The starting design is a nanobody modelled against beta-hydroxyacyl-ACP dehydratase from Bacillaceae, an enzyme of fatty acid synthesis.

Target: MNYMDLLPHQLPFRLVEKVDTYQPSKLLRTKLNTQKLYWLDNKEEVPYSIMLEGVAQTAVIFIQLETKPLQKNEFPVLGSVKSDYIQKAPLYGGMLSFEVKPLRIHDKQAILEGKVTSNNKIIMGCILTVGVQK

Starting nanobody: QVQLQESGGGLVQPGGSLRLSCTASESLDSLIFIGWYRQISGKERELVARIVTDIDRIDYSDSVKGRFTITRDNTKNTVYLQMNSLKRGDTAVYYCNALSASDSGLGNIWGQGTQVTVSS

The predicted pose of the binder on its target:
């Protein structure tokens, strides 16, 4: 069975292992050791959907740090995503970095620039919108 | 899901001190951030103090900077808020808040709140 066929059923799950850098109003960068992804053991590369979700989770953390934590009945919503997938990221022996920078933040809504690196190589860039729904 | 247990509120005179405690049901190292918000009657919750745990960044609101100190004890999974030089305007319900980063995903957790009353 191809484990990739199960990815949508396993979300949301944690793709942020550590906060690496936080500069208020400028950026948040988080990291994930790809050992946490070894359940994908028939893959040589990190799937695109995993990289996008990692950026999305980093964005949700960033908005909460910049504004206010989510209340009990509030849920983050990914609005739109435009991405440019540049190159493969190896699954084994890798360290993924998820970075977001604000283009616009208003209330609990934001337009953010996202970036994924693997071992200091740029893997993916994106523009995403994040909001809060009750 | 992570649970937060708060304690330490009470009644105190202006100029006095209190220390609040918040104990998490799992390691503080598994949290993205943990800290305190407060709700003054008739107002929205506002940041008091927060630790971004991986980088030990501490943020204070301007209204408490210099008077309140947040610290942590990783061996007890506990954060403390030392509140000195208390003013009547500090009267509020104080909530512990954390963003958990467990295997089941990101979970935002609020304590039930503890009342701090500054009155003569």
């Amino acid at each position: 069975m191809n484990y990739m066929d199960l990815l949508p059923h396993q979300l949301p799950f944690r793709l942020v292992e550590k906060v690496d850098t936080y500069q208020p109003s400028k950026l948040l960068r988080t990291k994930l050791n790809t050992q946490k992804l070894y359940w994908l053991d028939n893959k040589e590369e990190v799937p695109y959907s995993i990289m996008l979700e990692g950026v999305a989770q980093t964005a949700v953390i960033f908005i909460q740090l910049e504004t206010k934590p989510l209340q009990k009945n509030e849920f983050p919503v990914l609005g739109s995503v435009k991405s440019d997938y540049i190159q493969k990221a190896p699954l084994y022996g890798g360290m993924l970095s998820f970075e977001v920078k604000p283009l616009r933040i208003h209330d609990k809504q934001a337009i953010l620039e996202g970036k994924v690196t693997s071992n200091n190589k740029i893997i993916m860039g994106c523009i995403l919108t994040v909001g809060v729904q009750k | 899901q992570v649970q937060l247990q708060e304690s330490g509120g009470g009644l105190v005179q202006p100029g006095g001190s209190l220390r609040l405690s918040c104990t998490a049901s799992e390691s503080l190292d598994s949290l993205i951030f943990i800290g305190w918000y407060r709700q003054i009657s008739g107002k929205e919750r506002e940041l008091v103090a927060r630790i971004v745990t991986d980088i030990d960044r501490i943020d204070y609101s301007d209204s408490v900077k210099g008077r309140f100190t947040i610290t942590r004890d990783n061996t007890k999974n506990t954060v403390y808020l030392q509140m000195n030089s208390l003013k009547r305007g500090d009267t509020a319900v104080y909530y512990c808040n954390a963003l958990s980063a467990s295997d089941s995903g990101l979970g935002n957790i609020w304590g039930q709140g503890t009342q701090v009353t500054v009155s003569s």

Residues are numbered sequentially along each chain, without an antibody numbering scheme. The nanobody's CDR2 lies along the target strand containing V19 and Y22. CDR1 and CDR3 meet the helix bearing I61, Q64 and L65, while the framework reaches the target loop around K68 and P69. All structures and outcomes here are computed, and none has been measured. Each trial alters the best design so far, called the parent.

## Trial 1: position 33

What does F to Q at position 33 do in CDR1? It is predicted to be harmful. The phenylalanine ring rests against the target's Q64, L65 and P69, whereas glutamine only grazes L65. Losing that nonpolar cover may be the cost, and the parent stays.

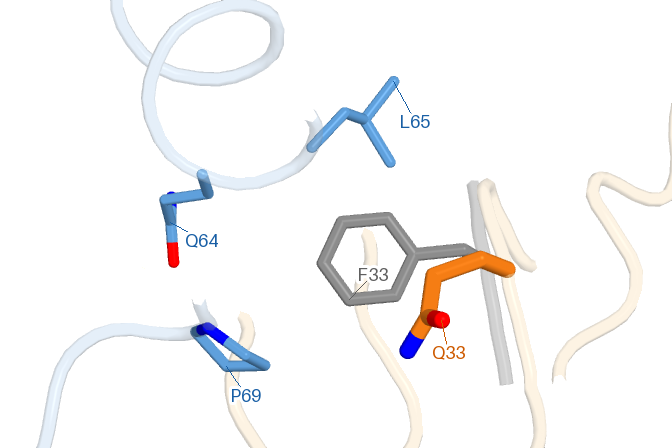
F to Q at position 33 beside the target's Q64, L65 and P69, with the old side chain gray, the new one orange and target residues blue. Only one of the repeated predictions is pictured each time, with dashes for its possible hydrogen bonds; the text follows the consensus of the predictions, so the two can differ.

## Trial 2: positions 33 and 106

How about F to S at position 33 with L to Y at position 106? This design is more likely to bind, by the model, and becomes the parent. Serine also just brushes the target's L65, but the binder's L99 now reaches Q64 and L65, perhaps replacing the lost ring. In CDR3, residue 106 leaves the target's Q57 and I61 for P76, and N108 moves its hydrogen bond from Q64 to the L70 backbone. Neither change can be credited alone.

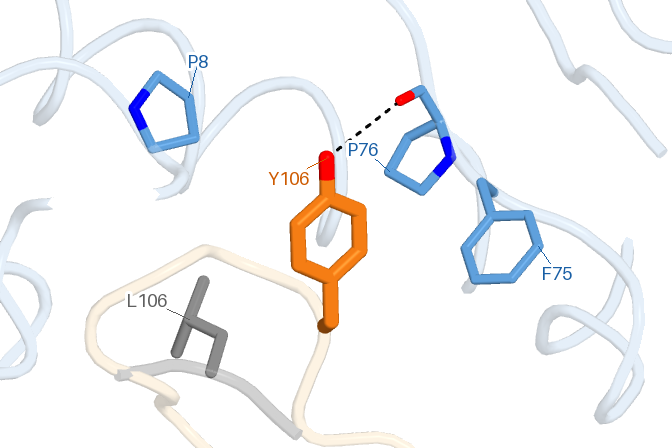
L to Y at position 106 near the target's P8, F75 and P76, with the old binder overlaid on the new pose.

## Trial 3: position 108

What follows from N to S at position 108, in CDR3? The model predicts that it helps, so it is carried forward. Serine keeps the hydrogen bond to the target's L70 backbone and now nestles against that residue, while the binder's L99 gains P69. A shorter polar side chain probably lets this loop sit closer.

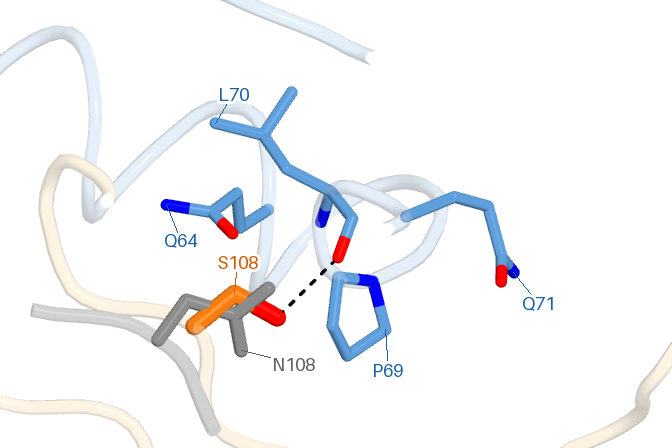
N to S at position 108 with the target's Q64, P69, L70 and Q71.

## Trial 4: positions 57 and 106

What if R to H at position 57 joins Y to N at position 106? The pair is predicted to be helpful, and both changes enter the parent. In CDR2, histidine lies against the target's Y22 and P24, as arginine did. Asparagine gives up tyrosine's contacts with V60, Q64 and P76 to touch L70 and hydrogen bond to the backbone of Q71 and E74. An amide suits exposed backbone, though the two changes' contributions cannot be separated.

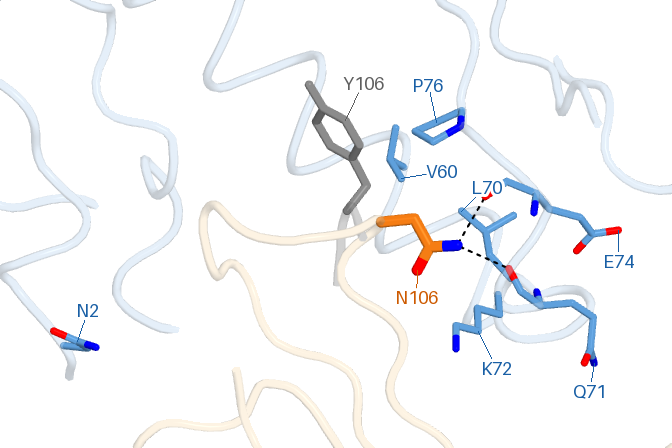
Y to N at position 106 among target residues including V60, L70, Q71, E74 and P76.

## Trial 5: positions 33 and 54

Where do S to T at position 33 and D to L at position 54 lead? They leave the design far less likely to bind, by the model, and are dropped. In the parent, S33 skims the target's L65, while D54 in CDR2 meets K18 and V19 and hydrogen bonds to the V19 backbone. Leucine's side chain cannot make such a bond, but the new complex is too uncertain for its contacts to be read.

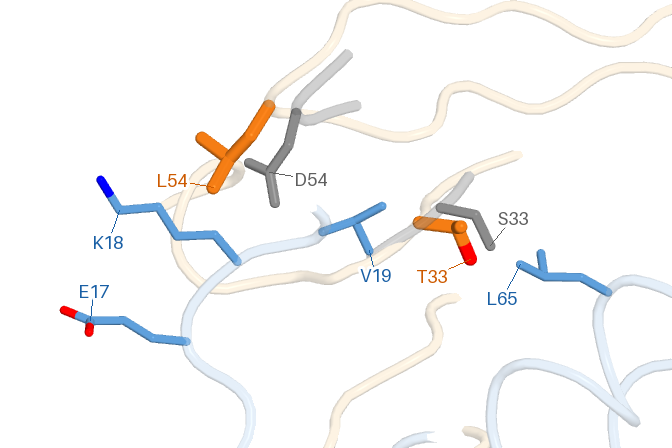
D to L at position 54 and S to T at position 33, with the target's E17, K18, V19 and L65.

## Trial 6: positions 99 and 103

How does CDR3 take L to H at position 99 and D to M at position 103? The predicted harm is large, and the parent stands. Histidine hydrogen bonds to the target's Q64 but loses leucine's contact with L65 and P69. Methionine keeps the target's F13 and adds P12 and Q57. Those gains may not repay the lost hydrophobic fit, although either change could be responsible.

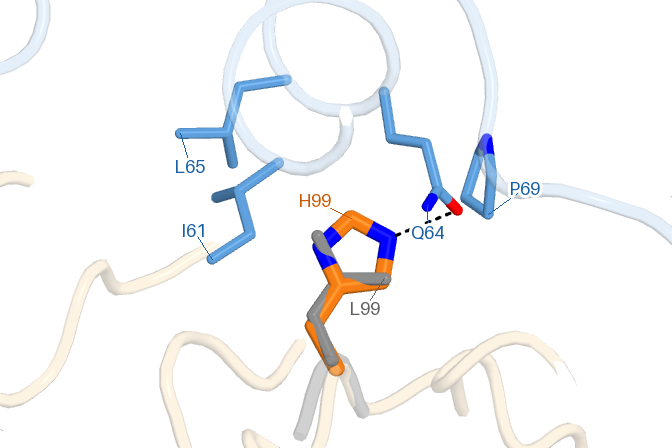
L to H at position 99 with the target's I61, Q64, L65 and P69.

## Trial 7: position 108

What happens with S to N at position 108 in the current parent? Binding becomes less likely, by the model, so serine stays. Asparagine turns from the target's L70 to Q64 and P69. The binder's N97 and L99 lose P69, and W110 loses its bond to the L70 backbone. As in trial 3, the smaller residue seems to seat its neighbours better.

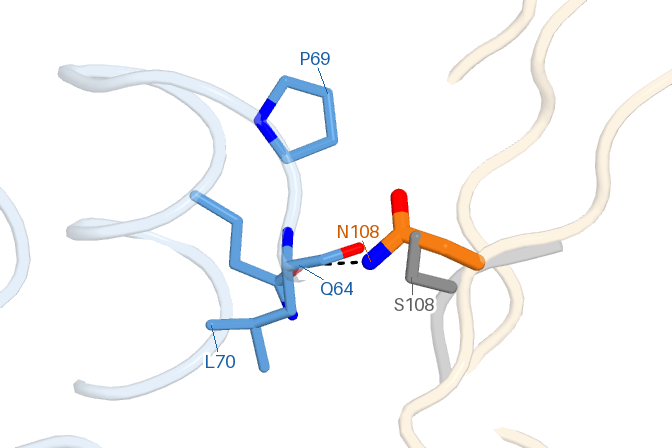
S to N at position 108 with the target's Q64, P69 and L70.

## Trial 8: position 32

What is the effect of I to P at position 32, in CDR1? It is predicted to hurt and is not kept. Isoleucine spans the target's V19 and I61, while proline reaches only I61. A new salt bridge between the binder's E26 and the target's R14 apparently cannot offset the shorter reach or the stiffer backbone.

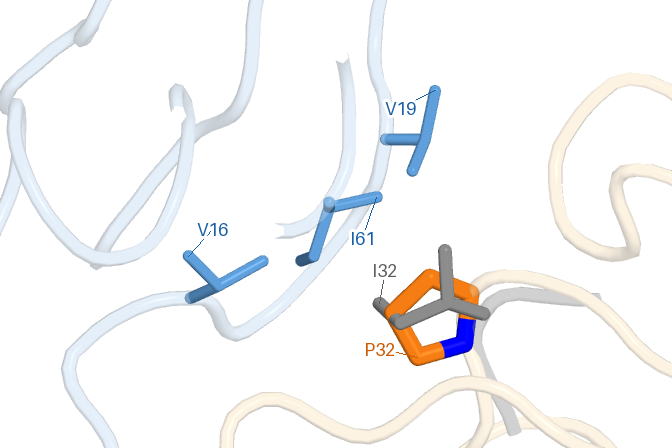
I to P at position 32 with the target's V16, V19 and I61.

## Trial 9: positions 102 and 106

How do S to G at position 102 and N to L at position 106 fare? Together they are predicted to be harmful, leaving the parent in place. Glycine gives up a faint contact with the target's R14. Leucine swings toward Q57, V60 and Q64, abandoning the backbone bonds to Q71 and E74. Losing those is a plausible cause, but glycine may also loosen CDR3.

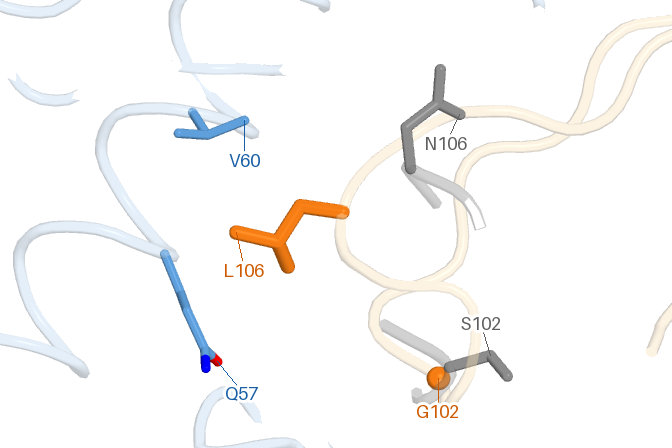
N to L at position 106 and S to G at position 102 with the target's Q57 and V60, the old binder overlaid on the new pose.

## Trial 10: positions 102 and 108

What about S to Y at position 102 with S to K at position 108? The model rates this design less likely to bind, and it is set aside. Tyrosine makes fuller contact with the target's R14, and lysine reaches past L70 to the backbone of K72 and E74. Meanwhile, the binder's N97 and L99 lose P69, as in trial 7, again suggesting that position 108 has little room.

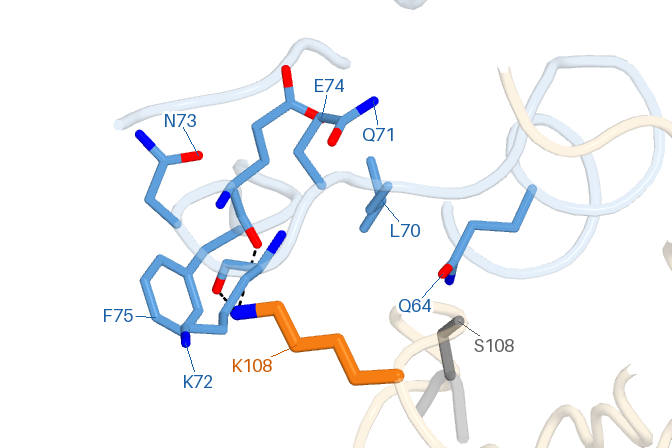
S to K at position 108 with the target's Q64 and the stretch from L70 to F75.

## Trial 11: positions 54 and 103

What comes of D to L at position 54 with D to N at position 103? The combination is predicted to be very harmful and goes no further. Leucine still meets the target's K18 but loses V19 and its backbone bond. Asparagine keeps the target's F13 and adds P12. The echo of trial 5 casts suspicion on L54, though it is never tried alone.

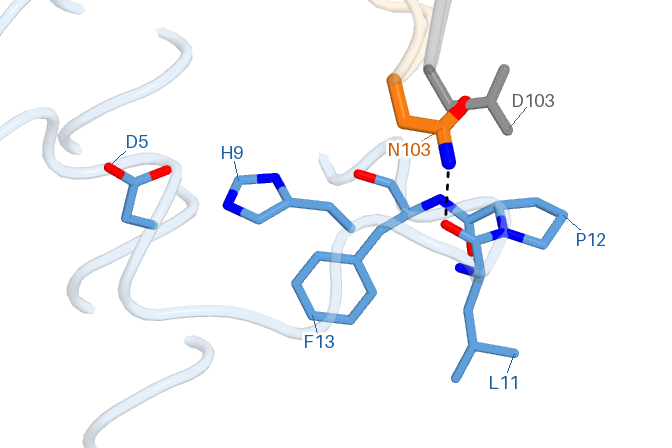
D to N at position 103 with the target's D5, H9, L11, P12 and F13.

## Trial 12: positions 31 and 106

Do L to P at position 31 and N to D at position 106 matter? They make binding less likely, by the model, and both are discarded. Residue 31, in CDR1, makes no lasting target contact in either form. Aspartate lets go of the target's L70, Q71 and E74, plausibly because it cannot donate hydrogen bonds to backbone carbonyls as asparagine can. Proline could also distort CDR1.

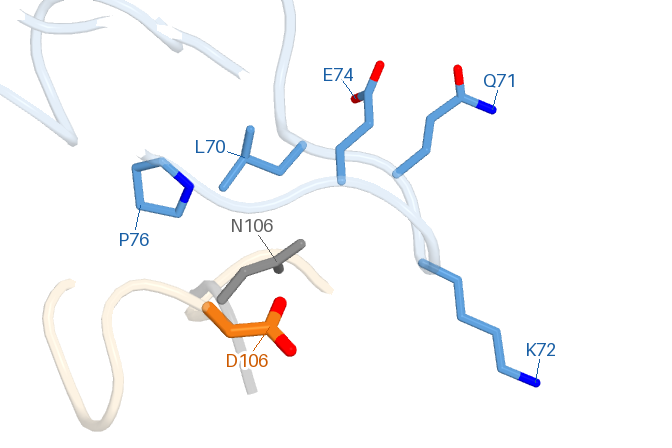
N to D at position 106 with the target's L70, Q71, K72, E74 and P76.

## Trial 13: position 97

How does N to L at position 97, at the base of CDR3, play out? The design is much less likely to bind, by the model, so asparagine remains. Both residues touch the target's P69. The binder's L99 loses that proline and S108 gains a bond to Q64, but these shifts hardly explain so large a drop.

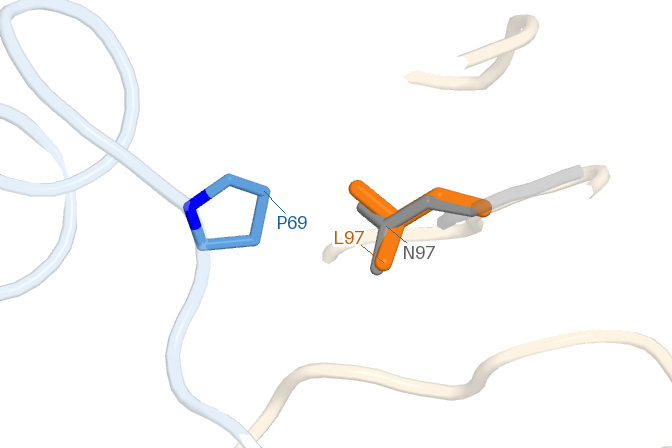
N to L at position 97 beside the target's P69.

## Trial 14: positions 52 and 54

What do V to L at position 52 and D to K at position 54 do to CDR2? The model predicts severe harm, and the parent is retained. Leucine trades the target's V19 for L65, lysine loses the V19 backbone bond, and the binder's I55 slips off Y22. Extra bulk at 52, or a positive charge near the target's K18, could each unseat the loop.

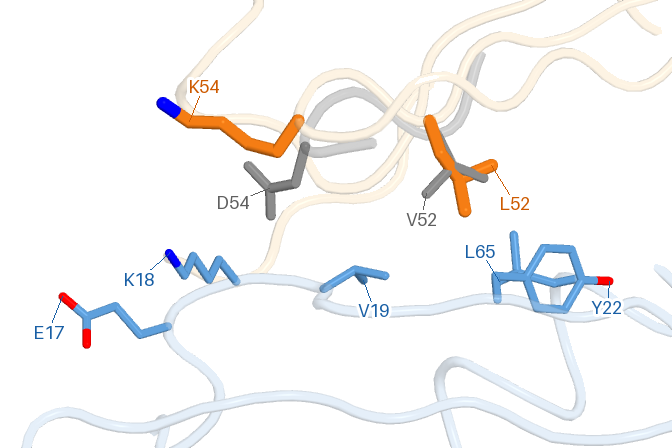
V to L at position 52 and D to K at position 54 with the target's E17, K18, V19, Y22 and L65.

## Trial 15: positions 33 and 57

What results from S to M at position 33 and H to M at position 57? These are predicted to be strongly harmful and are rejected. M33 presses on the target's L65, and M57 keeps Y22 and P24. However, the binder's V52 loses V19 and I55 loses Y22, suggesting that one or both methionines displace CDR2.

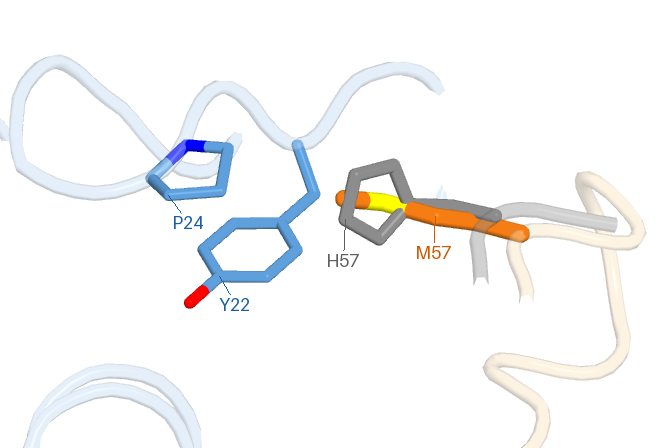
H to M at position 57 with the target's Y22 and P24.

## What this target wants

The best design comes from trial 4 and carries S33, H57, N106 and S108. By the model, it is far more likely to bind than the start, and its interface is confidently predicted.

Final nanobody: QVQLQESGGGLVQPGGSLRLSCTASESLDSLISIGWYRQISGKERELVARIVTDIDHIDYSDSVKGRFTITRDNTKNTVYLQMNSLKRGDTAVYYCNALSASDSGNGSIWGQGTQVTVSS

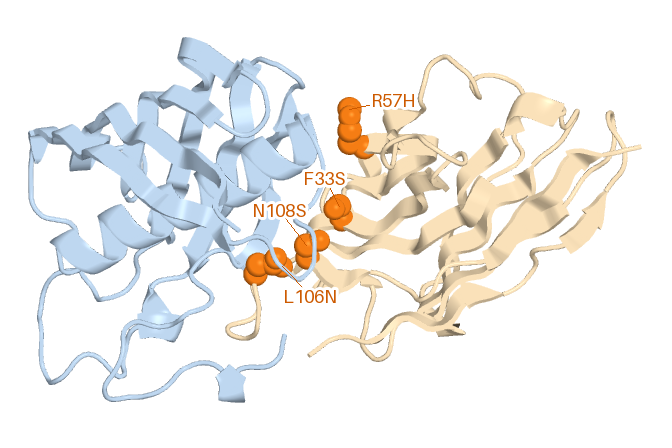
The final complex, with the target pale blue, the binder pale orange and side chains that differ from the start as orange spheres.

The predictions favor nonpolar side chains at binder positions 32, 52 and 55 over the target's V19, with D54 bonding to its backbone and H57 against Y22 and P24. They favor L99 across the target's L65 and P69, with N97 beside it. Along the target loop from L70 to E74, they favor compact, neutral hydrogen bonders, N106 and S108. The binder's Y37, E44, R50 and W110 also contact the target but were never varied.

The clearest things to avoid are proline at 32, leucine at 97 and a larger residue at 108. Paired changes also argue, less directly, against replacing D54, L99 or N106. Extra contacts count for little in these predictions when neighbouring residues lose their hold on the target's V19 or P69.